Engineer: Which surface of the target does the binder cover? The target is an EF-hand family protein from Tritrichomonadida, and the binder is a small protein of 82 residues.
Target sequence: MSSDAIAPFLAKFDEQDTKKKGVLELAAFKKLFPEVMGGEFNEETAEMYFRGIDIDNSKSVSRQEFSDFVKAALDKDATYTIKMAFRSFDKDRSKNLDAKEVKAIAGYVGRDMTDEEVAAAMEKLTGKSKGTLTYPQVVKMITGKDIDKDADPYDGKLKSSCCLLI
Starting binder sequence: MKSSAKFLHRLLIMQVTKETLEVLTEEKGDERAKELFKKHEELEKKVFELFDNGNQGEEYDKVFEELVKIQKEVFKLLDKHN

Co-folded model of the target and the binder:
Amino acid sequence: MSSDAIAPFLAKFDEQDTKKKGVLELAAFKKLFPEVMGGEFNEETAEMYFRGIDIDNSKSVSRQEFSDFVKAALDKDATYTIKMAFRSFDKDRSKNLDAKEVKAIAGYVGRDMTDEEVAAAMEKLTGKSKGTLTYPQVVKMITGKDIDKDADPYDGKLKSSCCLLI
Amino acid sequence: MKSSAKFLHRLLIMQVTKETLEVLTEEKGDERAKELFKKHEELEKKVFELFDNGNQGEEYDKVFEELVKIQKEVFKLLDKHN
């Protein structure tokens, strides 16, 4: 089911990969993304997704990275989604988000926070109103879920492997 | 591309809200969250049905308006428990 369901998305990827490199740079990705996400997004949103899907920071999105993204979306993999979002805003790849980046990821998930609300949330999570949040702290802020303190937002493993057999 | 392929962004956000609802219902026992979780599951099912049928008009937009309302309330509930 999900492998057949992803084929139309991969076909769109292949249409933009005109030189058959197996990767899309940002410009080509910006052309792909409206075709697979619908007509209600802008270039800034495409750039955000580009950064989050580009898990190894190669400055390109490989066919496999895009396939994993589509699979995660169709298989309802919230863990992948939050990791991808974290990577999107972790611009220096430090695995830590500053207050501005925290505000941005909150906005992505639909939580429109003021600077004061961000500071308060950071205070509750770290004991400090300034500084940074780690990936587990961001997950706690967004979902309320406690996860492994060593969880790695750059681990690209999909949890859906056993579910793909149905 | 098929219409079921177009709306990955909304699907992704919908799943994050669902993860939060699971925490509020299962770990916090929040009664309002239990109601919202049932609504969210019904709306999610309708989203996939509308995607598969290519129906992306008024009914589709209304479903996502309801999902956004649920999302906003979910964050308020989460703040109460923090």
């Amino acid at each position: 089911m999900s492998s057949d369901a992803i084929a139309p998305f991969l076909a769109k990827f292949d249409e933009q990969d005109t030189k058959k490199k197996g990767v899309l740079e940002l410009a080509a990705f910006k052309k792909l993304f409206p075709e697979v996400m619908g007509g209600e997004f802008n270039e800034e949103t495409a750039e955000m997704y580009f950064r989050g899907i580009d898990i190894d920071n190669s400055k390109s999105v490989s066919r496999q990275e895009f396939s994993d993204f589509v699979k995660a979306a169709l298989d309802k993999d919230a863990t992948y989604t939050i990791k991808m979002a974290f990577r999107s805003f972790d611009k220096d790849r430090s695995k830590n988000l500053d207050a501005k980046e925290v505000k941005a990821i909150a906005g992505y998930v639909g939580r429109d926070m003021t600077d004061e609300e961000v500071a308060a949330a950071m205070e509750k999570l770290t004991g400090k109103s300034k500084g940074t949040l780690t990936y587990p702290q961001v997950v706690k802020m967004i979902t309320g879920k406690d996860i492994d303190k060593d969880a790695d937002p750059y681990d690209g493993k999909l949890k859906s492997s056993c579910c793909l057999l149905i | 591309m098929k219409s079921s392929a177009k709306f990955l962004h909304r699907l992704l956000i919908m799943q994050v809200t669902k993860e939060t609802l699971e925490v509020l219902t299962e770990e916090k026992g929040d009664e309002r969250a239990k109601e919202l979780f049932k609504k969210h599951e019904e709306l999610e099912k309708k989203v996939f049905e509308l995607f598969d049928n290519g129906n992306q008009g008024e009914e589709y937009d209304k479903v996502f308006e309801e999902l956004v309302k649920i999302q906003k309330e979910v964050f308020k509930l989460l703040d109460k428990h923090n």

Analyst: It covers a largely nonpolar surface with charged residues around it. On the target, Phe9, Met37, Tyr49, Phe69, Ala73, Thr81, Ile82, Tyr108 and Val109 offer greasy or aromatic contact, while Lys76, Arg111 and Lys145 bring positive charge. The binder's first helix does most of the covering, through residues such as Leu8, His9, Leu12 and Val16. Its second helix reaches Lys76 with Glu44 and Phe48, and its third places Asp79 against Arg111. Every structure and ranking we discuss is a computed prediction; no one has measured this binding. The reference is the best design so far, and it changes only when a round ranks better.

Engineer: The first round is E44K/F48M, both on the binder's second helix. What happens?

Analyst: It ranks worse, so the reference stays. In the reference, Glu44 forms a salt bridge with the target's Lys76, and Phe48 packs against the same lysine. Lys44 still lies against Lys76 but has the same charge, and Met48 has no steady contact. The lost charge attraction is a likely cause, though the round can't separate it from the loss of Phe48.

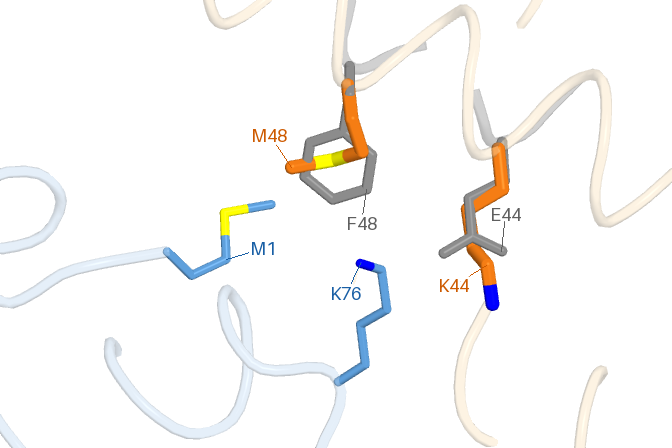
Close-up of E44K/F48M, with the old side chains in gray, the new ones in orange, and the target's Met1 and Lys76 in blue. Each close-up shows one of several predicted models, with close polar atoms joined by dashes; the discussion ignores those that don't recur across predictions.

Engineer: Next is H9V/Q15Y, on the first helix. His9 sits among Met37, Tyr49 and Tyr108 of the target, and Gln15 lies by Lys76 and Ala78.

Analyst: This one scores below the reference, which is kept. His9 packs on all three of its neighbors and hydrogen-bonds to Tyr49; Val9 keeps only Met37. Tyr15 holds on to Lys76 but loses Ala78. Valine's side chain is smaller and can't hydrogen-bond, which may explain the drop, but Q15Y could share the blame.

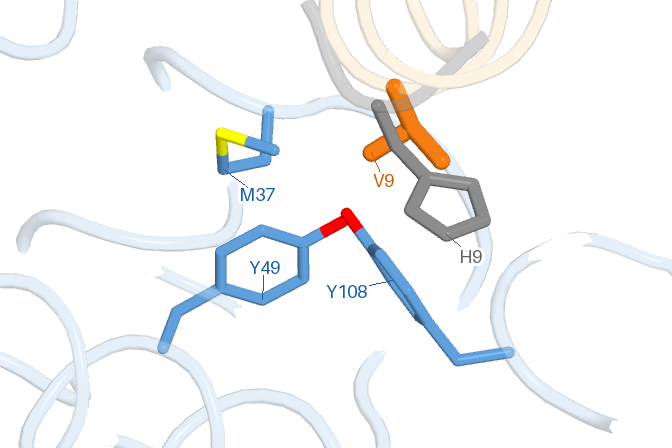
Close-up of H9V beside the target's Met37, Tyr49 and Tyr108.

Engineer: How does S4Q/E44K do? Ser4, near the start of the first helix, has no steady contact in the reference.

Analyst: It comes out level with the reference, which stays. Gln4 packs on the target's Phe9 and Met37 and makes a backbone hydrogen bond with Met37. The whole pose shifts: Ala5 gains contact with Phe33 and Met37, while Leu8 loses Phe9 and Met37, and His9 loses its hydrogen bond to Tyr49. Lys44 no longer touches Lys76. Perhaps the gains near position 4 offset the losses elsewhere, but the pair can't show that.

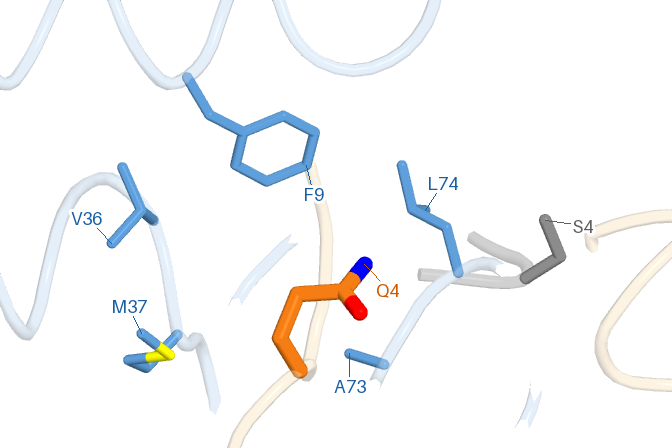
Close-up of S4Q, the old binder laid onto the new pose, with the target's Phe9, Val36, Met37, Ala73 and Leu74.

Engineer: And F7L/T20I? Both are on the first helix, with Phe7 only grazing Val36, Met37 and Gly38, and Thr20 near the target's Ile142 and Thr143.

Analyst: The pair comes out behind in the prediction, and the reference is unchanged. Leu7 makes only slight contact, with Met37 and Leu74. Thr20's side chain hydrogen-bonds to the backbone of Ile142; Ile20 gives that up for packing on Ile142 and Thr143. Val16 also loses Thr81. The contacts don't settle which change matters.

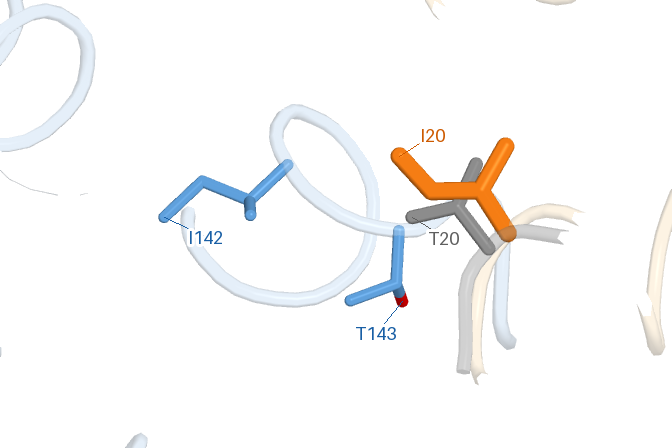
Close-up of T20I next to the target's Ile142 and Thr143.

Engineer: Now Q15E by itself, at the first-helix position beside Lys76 and Ala78.

Analyst: No real change in rank, so the substitution isn't carried forward. Glu15 still packs on Lys76 but loses Ala78. Its negative charge suits a lysine neighbor, which may make up for the lost contact, although no salt bridge is modelled.

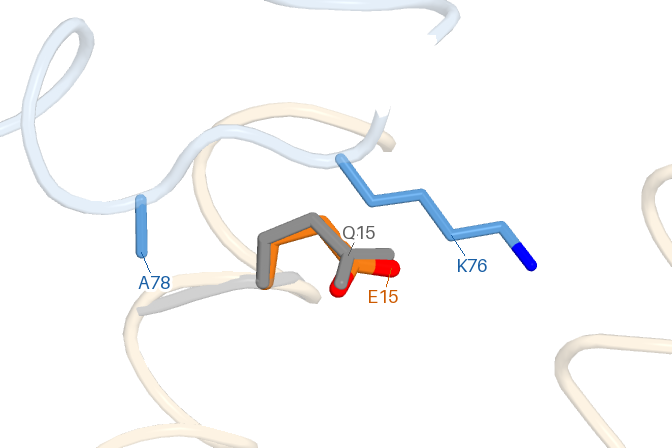
Close-up of Q15E near the target's Lys76 and Ala78.

Engineer: What about T20A, which shortens the first-helix side chain next to Ile142 and Thr143?

Analyst: It ranks about even, and the reference stands. Ala20 keeps its packing on Thr143 but loses the hydrogen bond to Ile142's backbone, and Val16 loses Thr81 and Ile82. So losing that hydrogen bond does not by itself cost rank here, and it can't alone explain the result of F7L/T20I.

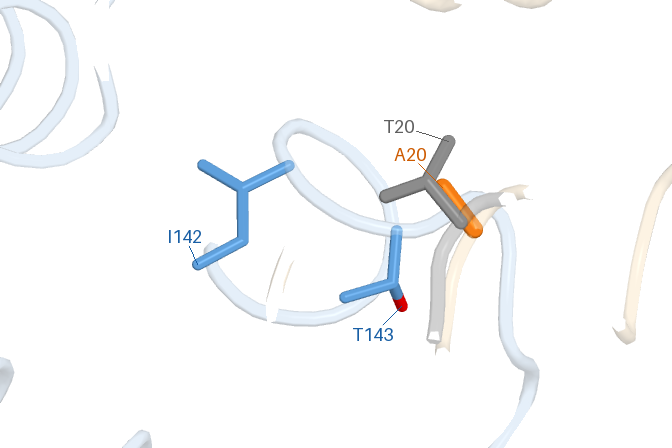
Close-up of T20A with the target's Ile142 and Thr143.

Engineer: Take F7M/N82A. Phe7 is on the first helix, and Asn82 is the binder's last residue, in a loop near the target's Lys124.

Analyst: The prediction places it on a par with the reference, which is retained. Met7 loses Phe7's faint touch on Val36, Met37 and Gly38, and Ala82 keeps only a light brush with Lys124. Nearby, Ala5 gains packing on Val36 and a backbone hydrogen bond with Met37. Neither original side chain has much contact to lose, which fits the flat result.

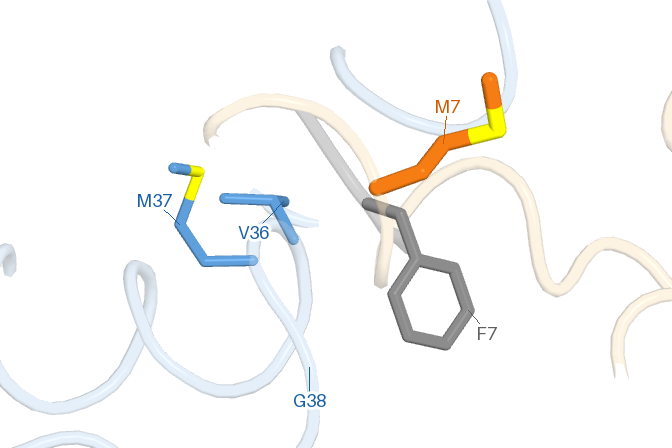
Close-up of F7M by the target's Val36, Met37 and Gly38.

Engineer: Does L8I matter? Leu8 is on the first helix, against the target's Phe9 and Met37.

Analyst: Not in the ranking, which is essentially unchanged, so Leu8 stays. Ile8 keeps Phe9 and Met37 and adds Phe69 and Ala73, while Phe7 and Leu11 gain Leu74. The two side chains are alike in size and greasiness, a plausible reason for the tie; the extra contacts bring no visible benefit.

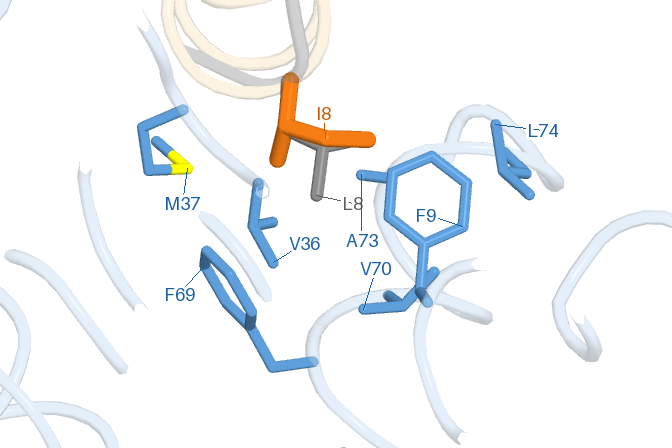
Close-up of L8I among the target's Phe9, Val36, Met37, Phe69, Val70, Ala73 and Leu74.

Engineer: The next round is H9F/V16L, again on the first helix. Val16 lies against Thr81, Ile82 and Val109.

Analyst: It scores below the reference, which holds. Phe9 only grazes Met37 and Tyr49, losing His9's hydrogen bond to Tyr49 and its packing on Tyr108. Leu16 keeps all of Val16's contacts. Leu12 loses Tyr49, and Leu78 on the third helix loses Thr143. Phenylalanine is aromatic but lacks histidine's polar ring atoms, so the weaker fit at position 9 is the likelier cause, though V16L is not tested apart from it.

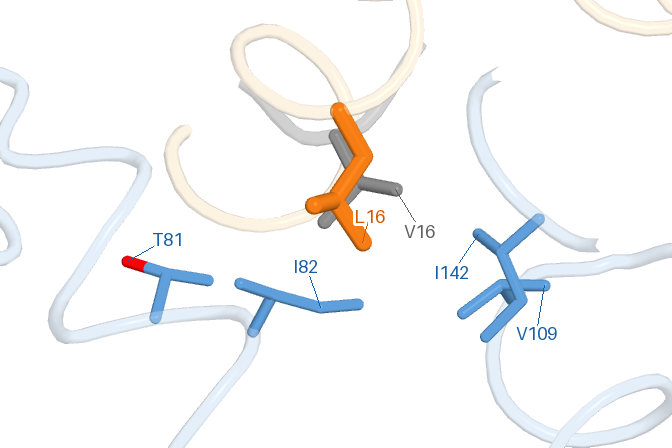
Close-up of V16L beside the target's Thr81, Ile82, Val109 and Ile142.

Engineer: F7Y adds a hydroxyl to the Phe7 ring. What does the prediction say?

Analyst: It finds little difference, and the reference keeps Phe7. Tyr7 still just skims Val36 and Met37, without Gly38, and Leu8 picks up Ala73. The new hydroxyl makes no steady hydrogen bond to the target, which is consistent with a tie.

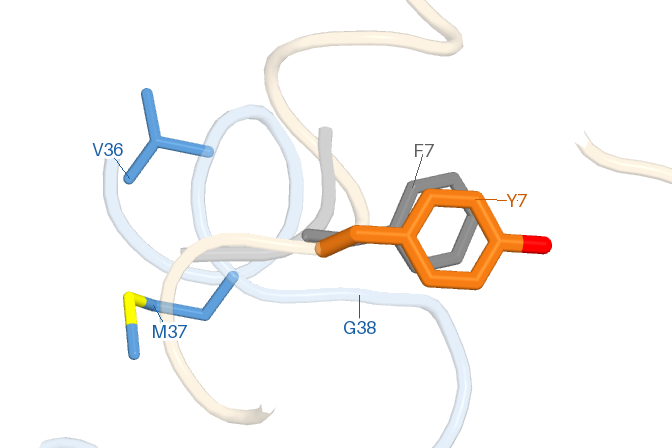
Close-up of F7Y with the target's Val36, Met37 and Gly38.

Engineer: Now Q15E/K28Y. Lys28 is farther along the first helix and has no steady contact in the reference.

Analyst: It ranks better, and both substitutions are carried forward in a new reference. Tyr28 hydrogen-bonds to the target's Lys140 and to the backbone of Gly144. Glu15 packs on Lys76, as it does alone. Since Q15E alone makes no real difference on the same background, the gain points to K28Y, probably through its new polar contacts.

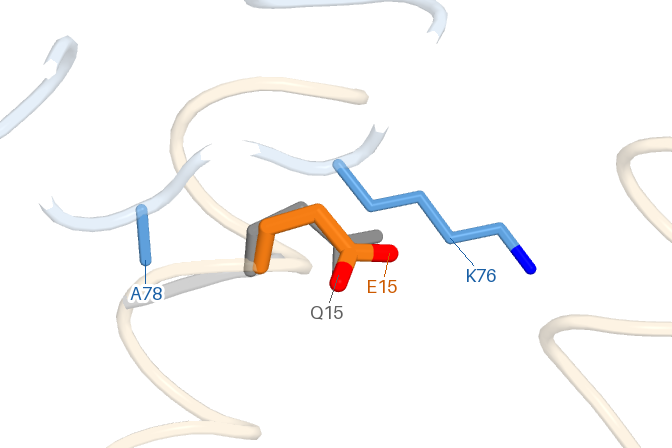
Close-up of Q15E near the target's Lys76 and Ala78.

Engineer: On that reference, S4V returns to the start of the first helix, where Ser4 has no steady contact.

Analyst: It comes out ahead in the prediction, so Val4 joins Glu15 and Tyr28 in the reference. Val4 packs on the target's Phe9, Val36, Phe69 and Ala73 and makes a backbone hydrogen bond with Val36. The pose shifts: Ser3 and Ala5 gain contacts at Val36, while Leu8 loses Phe9 and Met37, and His9 loses its hydrogen bond to Tyr49. A nonpolar side chain suits this greasy patch, which likely helps.

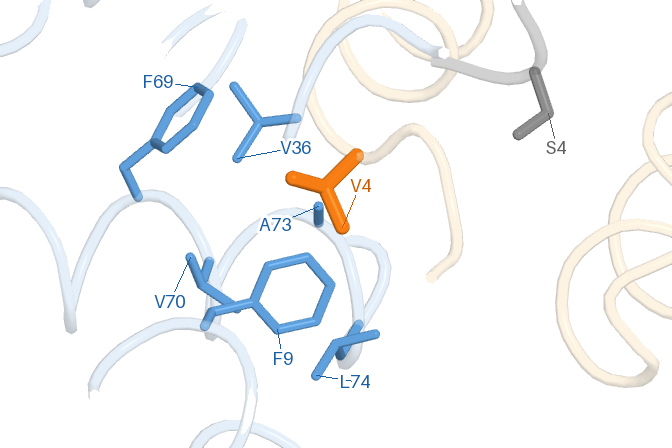
Close-up of S4V, the old binder laid onto the new pose, with the target's Phe9, Val36, Phe69, Val70, Ala73 and Leu74.

Engineer: How about K6R, close by on the first helix and against Met37?

Analyst: It is a near tie, and Lys6 remains. Arg6 packs on Met37 just as Lys6 does, and the positive charge is kept, which fits the result. Ser3 does lose its contacts with Val36 and Met37, without a clear effect on rank.

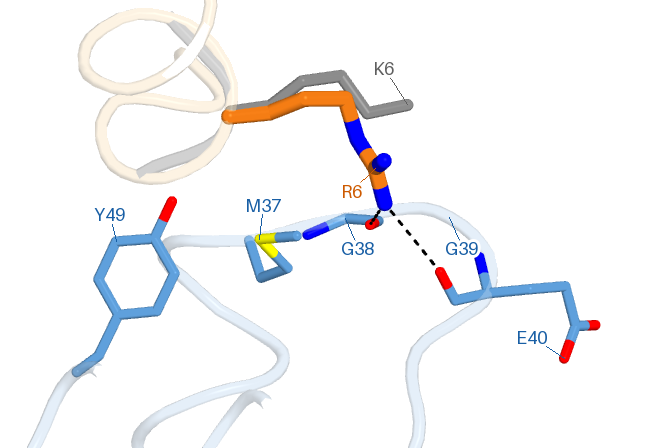
Close-up of K6R by the target's Met37, Gly38, Gly39, Glu40 and Tyr49.

Engineer: And M1W? Met1 is in the loop before the first helix, packed on Pro8, Phe9, Lys12 and Glu35 of the target.

Analyst: It ranks far worse, and Met1 stays. Trp1 keeps Pro8 and Phe9 but loses Lys12 and Glu35. The pose shifts too: Val4 loses its backbone hydrogen bond with Val36, and Ser3 loses Val36 and Met37, while Leu8 and His9 regain earlier contacts. Tryptophan's bulk may be hard to fit here.

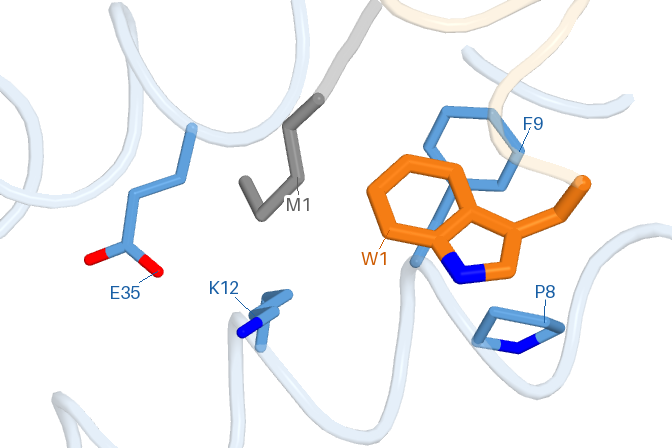
Close-up of M1W, the old binder laid onto the new pose, with the target's Pro8, Phe9, Lys12 and Glu35.

Engineer: Then K80E, which reverses a charge near the end of the third helix.

Analyst: It makes no clear difference, so Lys80 is kept. Neither Lys80 nor Glu80 has a steady contact with the target, which fits the result.

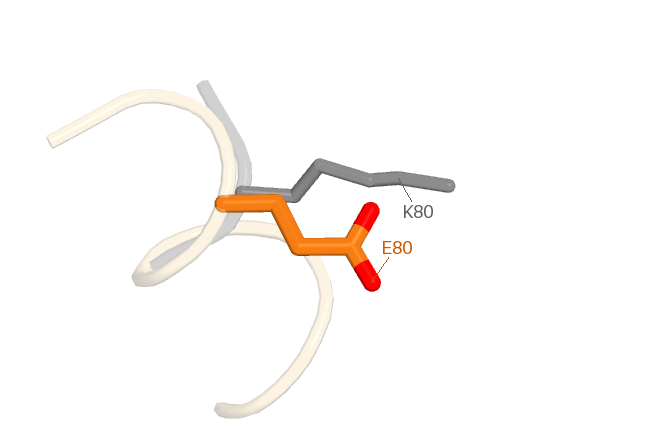
Close-up of K80E, with no target residue near enough to be drawn.

Engineer: Which design is the overall best, and how does it compare with the start?

Analyst: The best is the reference carrying S4V, Q15E and K28Y, and it ranks far better than the starting design. Val4 keeps its greasy contacts, and Glu15 packs on Ala78. Tyr28's hydrogen bonds, however, are not among the steady contacts of this final model, so the explanation for K28Y stays tentative.
Final binder sequence: MKSVAKFLHRLLIMEVTKETLEVLTEEYGDERAKELFKKHEELEKKVFELFDNGNQGEEYDKVFEELVKIQKEVFKLLDKHN

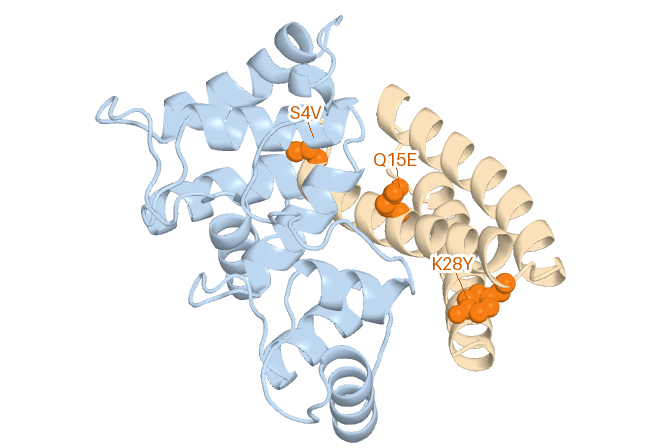
The whole final complex, with the target in pale blue, the binder in pale orange, and the side chains that differ from the start as orange spheres.

Engineer: So what does this target want from a binder?

Analyst: The predictions favor a first helix that is greasy where it meets the target's nonpolar surface. Position 4 wants a small nonpolar side chain such as valine, against Phe9, Val36, Phe69 and Ala73; glutamine there, tried only with E44K, brings no gain. Position 8 accepts leucine or isoleucine. Position 1 favors methionine, and tryptophan is the clearest thing to avoid.

Position 9 favors histidine. Valine and phenylalanine both rank worse, but each comes with a second substitution, and the hydrogen bond to Tyr49 isn't essential, since the best design lacks it. Tyrosine at 28 looks useful, for reasons not fully settled.

Near Lys76, negative charge makes chemical sense, and the final model pairs it with Asp52. Still, E44K ranks worse with F48M and level with S4Q, so its own cost is unknown. Position 15 takes glutamine or glutamate equally well. Asp79 with Arg111 and Glu22 with Lys145 are charge pairs worth keeping, though no round tests them.

Positions 6, 7 and 80 tolerate the changes tried alone, and 20 tolerates alanine, so they offer little leverage. What the predictions favor most is filling the greasy patch at position 4 without crowding the loop before it.